The target was the flagellar FliJ protein from Pseudomonadota.

Target sequence: MTHKSPLKTLQDLAHTRVDEATRRLGELISSEQACESKLGMLLQYRSEYYAKFAQMSRNGLDLSALRNFSAFLGKLDDAIRAQQAMVDNSRDATVKGQEKWASEHSRAKAFDTLSQRQHLQEMQRQNKQEQRLSDEHAIKHYRRQQDEGGS

Starting minibinder sequence: MKESERFFREAALLLAEDAREAAEFRRRGDSAGFLFESDEEYEEWLEELTEAYRRNLREWRKW

In silico complex, binder last:
Amino acid sequence: MTHKSPLKTLQDLAHTRVDEATRRLGELISSEQACESKLGMLLQYRSEYYAKFAQMSRNGLDLSALRNFSAFLGKLDDAIRAQQAMVDNSRDATVKGQEKWASEHSRAKAFDTLSQRQHLQEMQRQNKQEQRLSDEHAIKHYRRQQDEGGS
Amino acid sequence: MKESERFFREAALLLAEDAREAAEFRRRGDSAGFLFESDEEYEEWLEELTEAYRRNLREWRKW
Repeated sequence: MTHKSPLKTLQDLAHTRVDEATRRLGELISSEQACESKLGMLLQYRSEYYAKFAQMSRNGLDLSALRNFSAFLGKLDDAIRAQQAMVDNSRDATVKGQEKWASEHSRAKAFDTLSQRQHLQEMQRQNKQEQRLSDEHAIKHYRRQQDEGGS
Repeated sequence: MKESERFFREAALLLAEDAREAAEFRRRGDSAGFLFESDEEYEEWLEELTEAYRRNLREWRKW
């Protein structure tokens, strides 16, 4: 019963793709923020762990305690290096998502412009036809009046 | 629990969770950080973390 023109179909698809790119970009931004927050927490734990280690060293720290602190610090540094790489990767993913969104948005805007131009052309054509029909009606009324009212 | 013990436990749990996530990403074929190249490497790293935590907890308790 109802159907879409080819231009309307392309316009609708383009806007669906913008919506999908917007959702994906939101996910990438949220993931990037989570990655950066975790890195911040790791760096904070490292800073506080070092401060506590320095405090314990002034109070008399034997060689076993030094080895134990160094072992855990090594695991923390491992995690920090891995998390920094994940942050870098997440930033790159977000940049690519922004580029994808911009591309889809530009495409949708182009179809919106074409749709607007088609609508204006249709309105202009309808206005010309309505004027012609109005003019023809007026001519018929004038001729009928001349025929009857030659009084 | 002392605030210092809570701090240390929270750090250890965060590291364990991070390692599990890296191992999971690797198993799915996703790009993970450089932390592990195999499940065996993950298990060894986790065991070393656990032992380091236990040894440090004994030191923290002396405080």

All structures and binding effects described here were computed, and none was measured.

The first mutant carried Ala52Tyr, in the binder's second helix, where alanine lay against the target's Ala71 and Phe72. Once the edit was made, the predicted interaction was severely undermined. No reliable bound arrangement emerged, probably because the site had no room for an aromatic ring. The starting design remained the parent sequence.

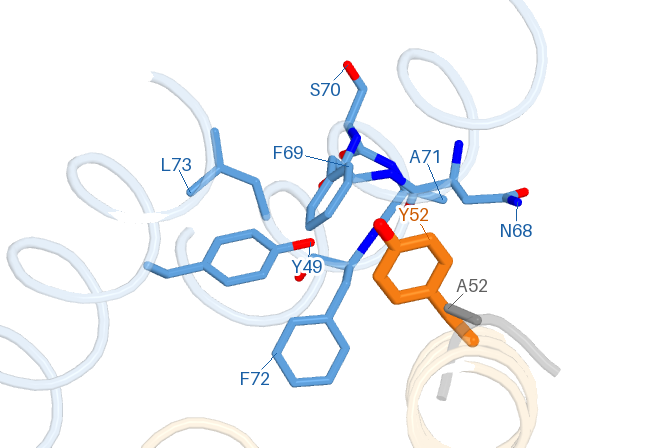
Ala52Tyr is overlaid on the parent's pose, with the old side chain gray, the new one orange and target residues, including Ala71 and Phe72, blue. Each close-up shows one of several predicted models, with close polar atoms joined by dashes; the description keeps to bonds found in a majority of the models.

Arg55Leu replaced a second-helix arginine that rested on the target's Asn68. Once it was introduced, the modelled interaction persisted essentially unaltered, and the edit was set aside. Leucine touched the same asparagine, suggesting that this contact needed no positive charge.

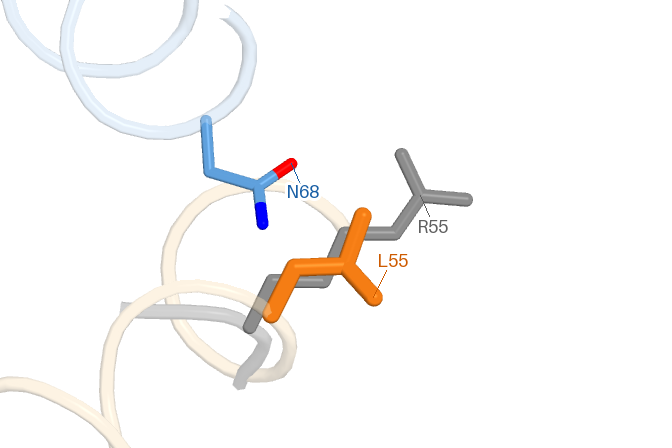
Arg55Leu is shown beside the target's Asn68.

Leu49Asp changed a second-helix leucine that contacted the target's Phe72 and Lys75. This mutant was predicted to bind far more loosely and was dropped. It could not be placed with confidence. Stripping water from a carboxylate beside an aromatic ring likely cost more than the nearby lysine could repay.

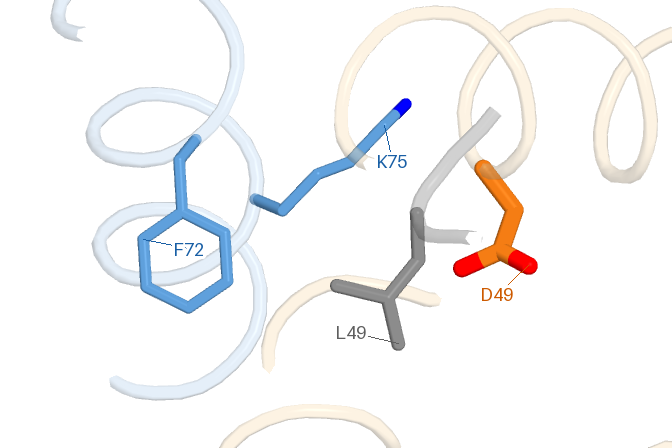
Leu49Asp is superimposed on the parent's pose near the target's Phe72 and Lys75.

Leu15Ile altered a first-helix residue nestled against the target's Phe72, Lys75 and Leu76. Predicted binding improved, and the mutant became the parent sequence. Isoleucine kept those partners and added the target's Ala79, so its branching may have suited the surface better. Elsewhere, binder Glu21 and Trp60 reached target Met86 and Met56, respectively, while binder Asp18 lost its salt bridge to target Lys38 and binder Phe34 left target Ala82.

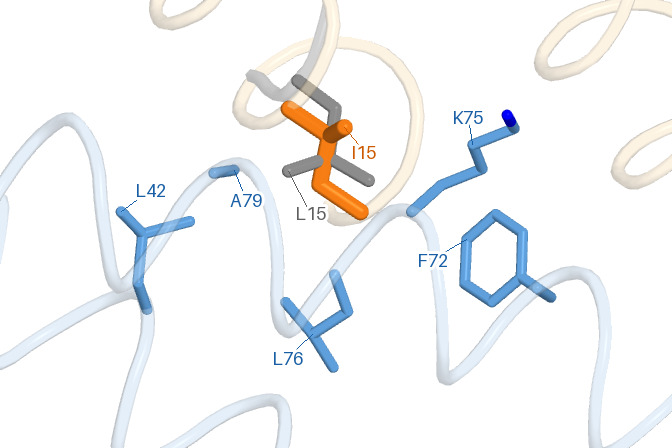
Leu15Ile is shown among the target's Phe72, Lys75, Leu76 and Ala79.

Ala32Leu+Glu48Tyr changed a loop alanine that grazed the target's Asn89 and a second-helix glutamate paired with the target's Lys75. The combination badly hurt predicted binding and was discarded. No dependable complex was obtained. Loss of the salt bridge or added bulk could have been responsible, but neither edit was tested alone.

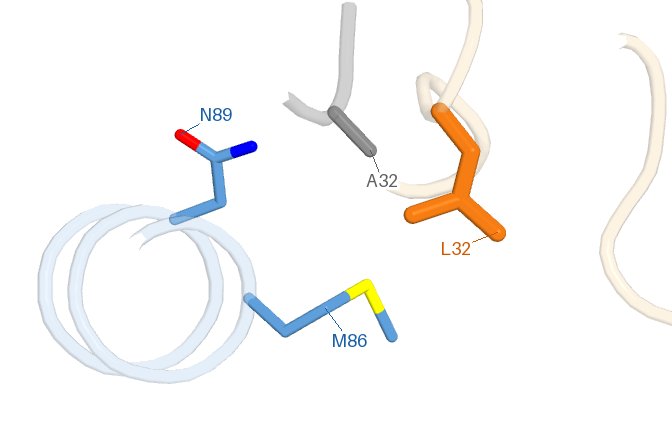
Ala32Leu is shown near the target's Met86 and Asn89.

Leu14Arg+Ser31Glu replaced a first-helix leucine lying against the target's Lys38, Met41, Leu42 and Tyr45, and a loop serine that brushed the target's Asn89. Once these edits were made, the computed interaction was greatly undermined, and neither was kept. The binder's placement became uncertain. Arginine in a largely nonpolar patch, beside a lysine, was a plausible cause, although the loop edit may have contributed.

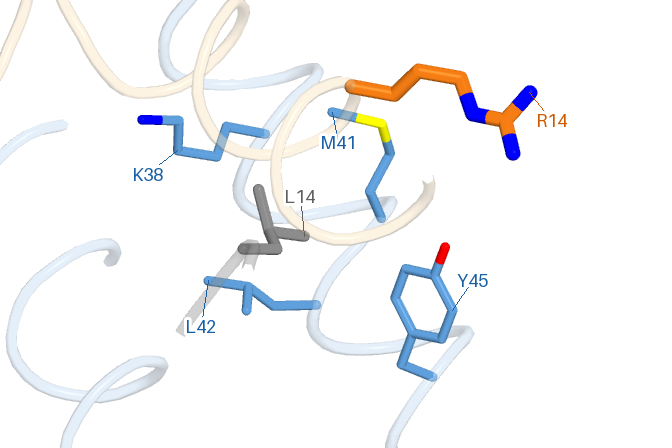
Leu14Arg is laid onto the parent's pose among the target's Lys38, Met41, Leu42 and Tyr45.

Glu59Asp shortened a second-helix side chain that touched the target's Ala65 and lay near its Asp62. Once the edit was introduced, the predicted interaction strengthened, and it joined Leu15Ile in the parent sequence. Aspartate retained the alanine contact and formed a hydrogen bond to the target's Asn68. The close approach of like charges also disappeared, which may have relieved repulsion.

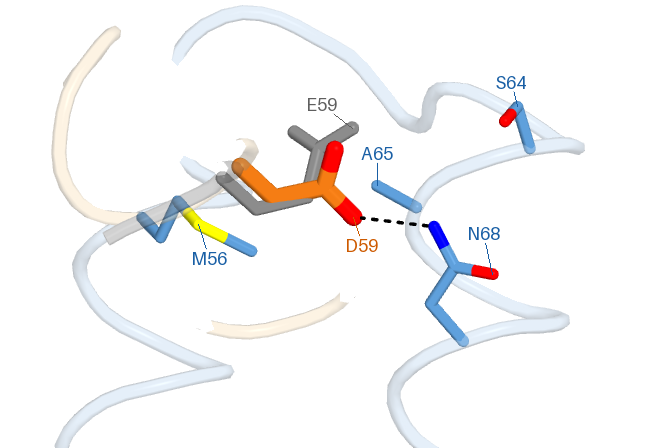
Glu59Asp is shown with the target's Met56, Ser64, Ala65 and Asn68.

Leu49Gly removed the binder side chain that leaned on the target's Phe72 and Lys75. The mutant was expected to bind much more loosely, so leucine stayed. Glycine made only glancing contact with the lysine and none with the ring. Together with Leu49Asp, this implied that leucine's nonpolar bulk was itself important.

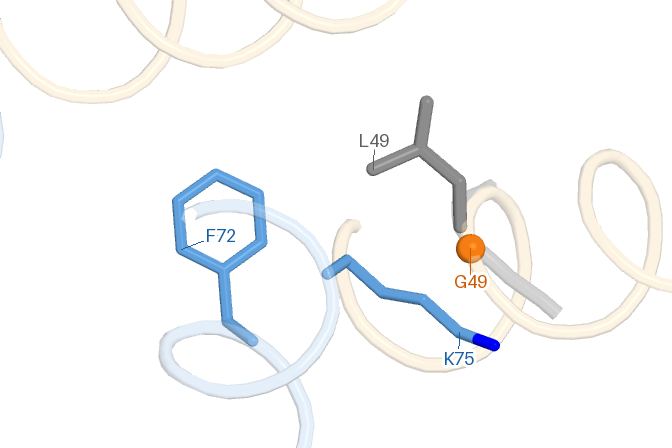
Leu49Gly is shown opposite the target's Phe72 and Lys75.

Ile15Tyr exchanged the first-helix isoleucine, then in contact with the target's Phe72, Leu76 and Ala79. Predicted binding deteriorated sharply, and isoleucine was retained. No convincing binding geometry was found. A site that accommodated leucine and isoleucine was presumably too confined for a rigid ring with a polar tip.

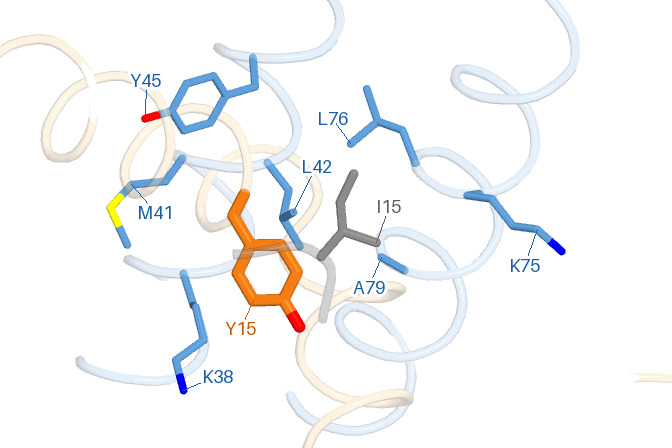
Ile15Tyr is overlaid on the parent's pose near the target's Leu42, Tyr45, Leu76 and Ala79.

Phe7Arg+Asp18Ile altered the first helix, where phenylalanine contacted the target's Tyr45, Glu48, Tyr49 and Lys52, and aspartate touched its Ala79. The change helped predicted binding, and both edits entered the parent sequence. Arginine stayed against target Tyr45 and formed a salt bridge with target Glu48, while isoleucine met target Leu42, Ala79 and Gln83. Charge pairing, broader nonpolar packing or both could explain the gain, as their effects were not separated.

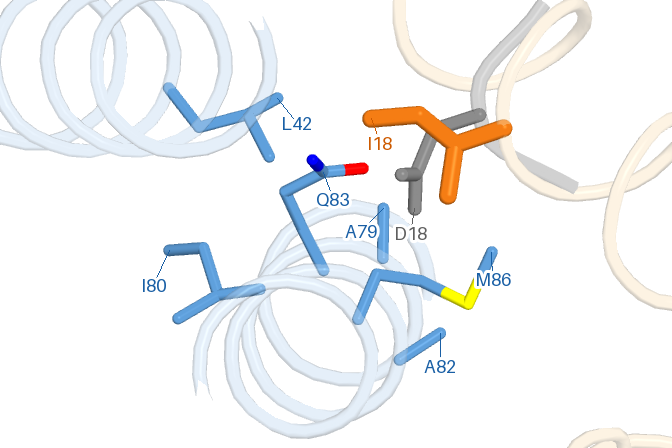
Asp18Ile is shown among the target's Leu42, Ala79 and Gln83.

Ala12Leu+Glu17Asp changed a first-helix alanine beside the target's Phe72 and a glutamate salt-bridged to its Lys38. With both edits made, the modelled interaction was preserved at about the parent's level, and neither was carried forward. Aspartate maintained the bridge, while leucine only skimmed the ring, so its extra bulk apparently added no useful packing.

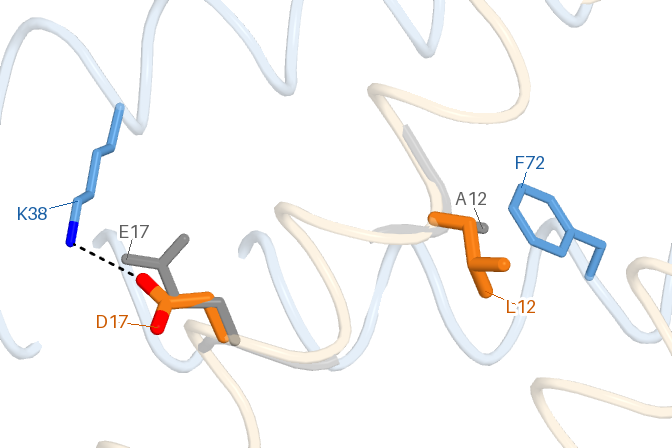
Ala12Leu+Glu17Asp is shown with the target's Phe72 and Lys38.

Asp59Ile replaced the second-helix aspartate that touched the target's Ala65 and hydrogen-bonded to its Asn68. The predicted interaction persisted with little change, and aspartate stayed. Isoleucine contacted target Met56 instead. Binder Ile15 regained target Lys75, while binder Asn56 and Trp60 lost their packing against target Tyr49 and Met56, respectively. Since isoleucine served about as well without the hydrogen bond, the earlier gain here may have come mainly from removing glutamate's repulsion.

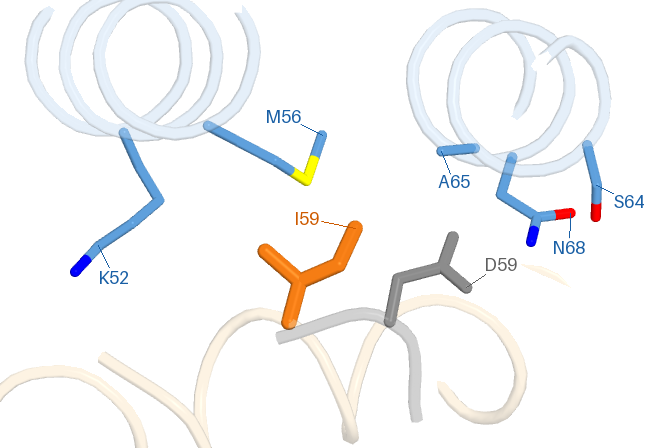
Asp59Ile is shown near the target's Met56, Ala65 and Asn68.

Trp60Phe reduced a second-helix aromatic side chain that lay across the target's Tyr49, Lys52 and Met56. The mutant was computed to bind much as before and was not adopted. Phenylalanine kept the same partners, and binder Trp63 gained contact with target Asn59. The smaller ring seemed sufficient for this surface.

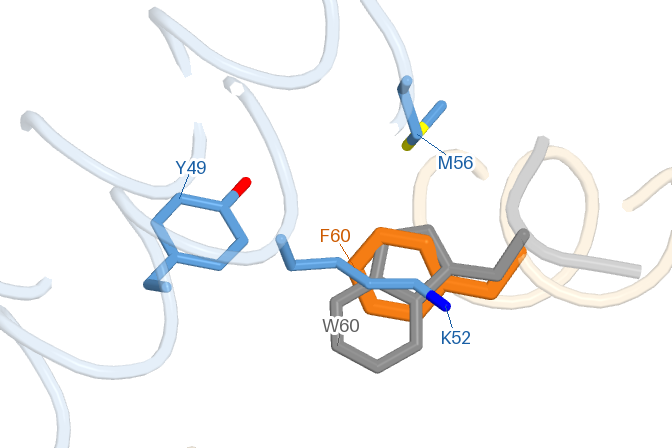
Trp60Phe is shown against the target's Tyr49, Lys52 and Met56.

Trp45Asn replaced a second-helix tryptophan that rested on the target's Lys75 and Asp78 and hydrogen-bonded to the latter. Predicted binding was about unchanged, and the parent sequence stood. Asparagine touched the lysine and formed a hydrogen bond with it, while binder Ile15 and Trp63 picked up target Lys75 and Asn59, respectively. These contacts may have offset the loss of the ring.

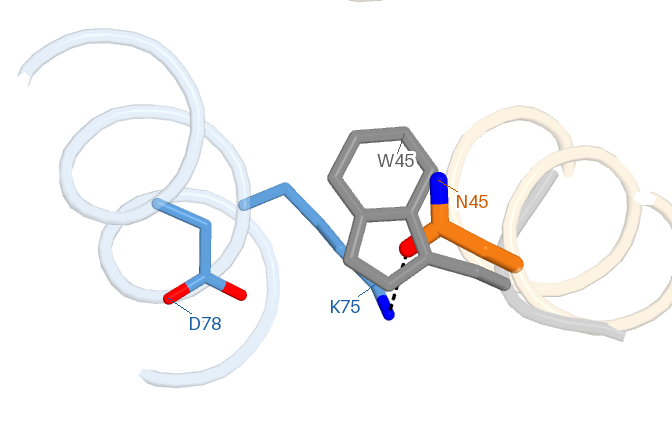
Trp45Asn is shown beside the target's Lys75 and Asp78.

Glu17Trp exchanged the first-helix glutamate that paired with the target's Lys38. The change was roughly neutral for predicted binding and was left out. Tryptophan lay against the lysine, which also lost its salt bridge to binder Glu21. Either packing compensated for the ion pairs, or they had contributed little.

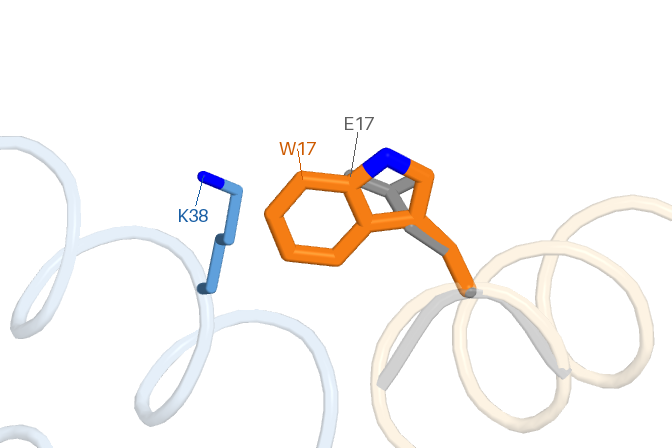
Glu17Trp is shown next to the target's Lys38.

Trp63Leu altered the binder's C-terminal residue, which touched the target's Met56. Once the edit was made, the computed interaction was largely preserved, and the parent sequence was kept. Leucine reached the same methionine, suggesting that an aromatic ring was unnecessary there.

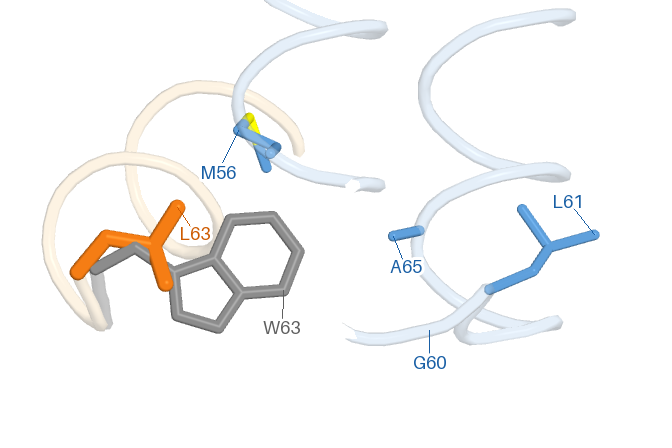
Trp63Leu is shown with the target's Met56, Gly60, Leu61 and Ala65.

The best design overall carried Phe7Arg+Leu15Ile+Asp18Ile+Glu59Asp. Its interface was modelled with confidence, and it was predicted to bind far better than the starting design.

Its sequence was: MKESERRFREAALLIAEIAREAAEFRRRGDSAGFLFESDEEYEEWLEELTEAYRRNLRDWRKW

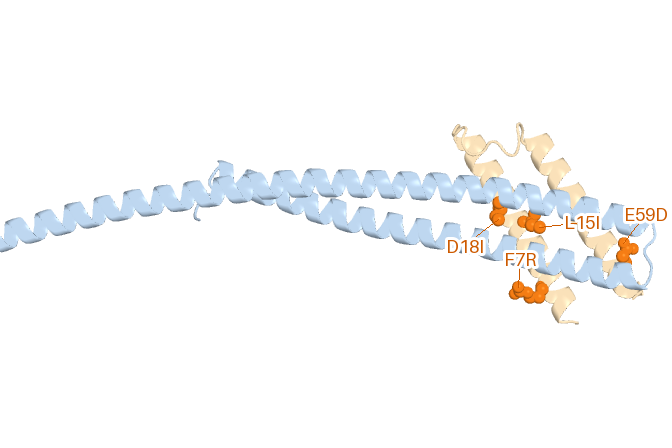
The whole final complex is shown with the target pale blue, the binder pale orange and the side chains that differ from the start as orange spheres.

The predictions favored a binder that met the target's nonpolar surface, around Leu42, Tyr45, Phe72, Leu76 and Ala79, with closely fitted aliphatic side chains. Binder positions 15, 49 and 52 appeared to carry the interface, preferring isoleucine, leucine and a small alanine, respectively. Binder Leu14 probably belonged with them, although it was changed only in a pair. Arginine at binder position 7, facing target Glu48, and isoleucine at position 18 were favored together. At binder position 59, aspartate or isoleucine was preferable to a glutamate approaching target Asp62.

Binder positions 12, 17, 45, 55, 60 and 63 tolerated the replacements tried, without clear gain. What the predictions disfavored was tyrosine at 15 or 52, a negative charge or a missing side chain at 49, and the paired edits that put arginine at 14 or removed the binder's Glu48 from its salt bridge with the target's Lys75.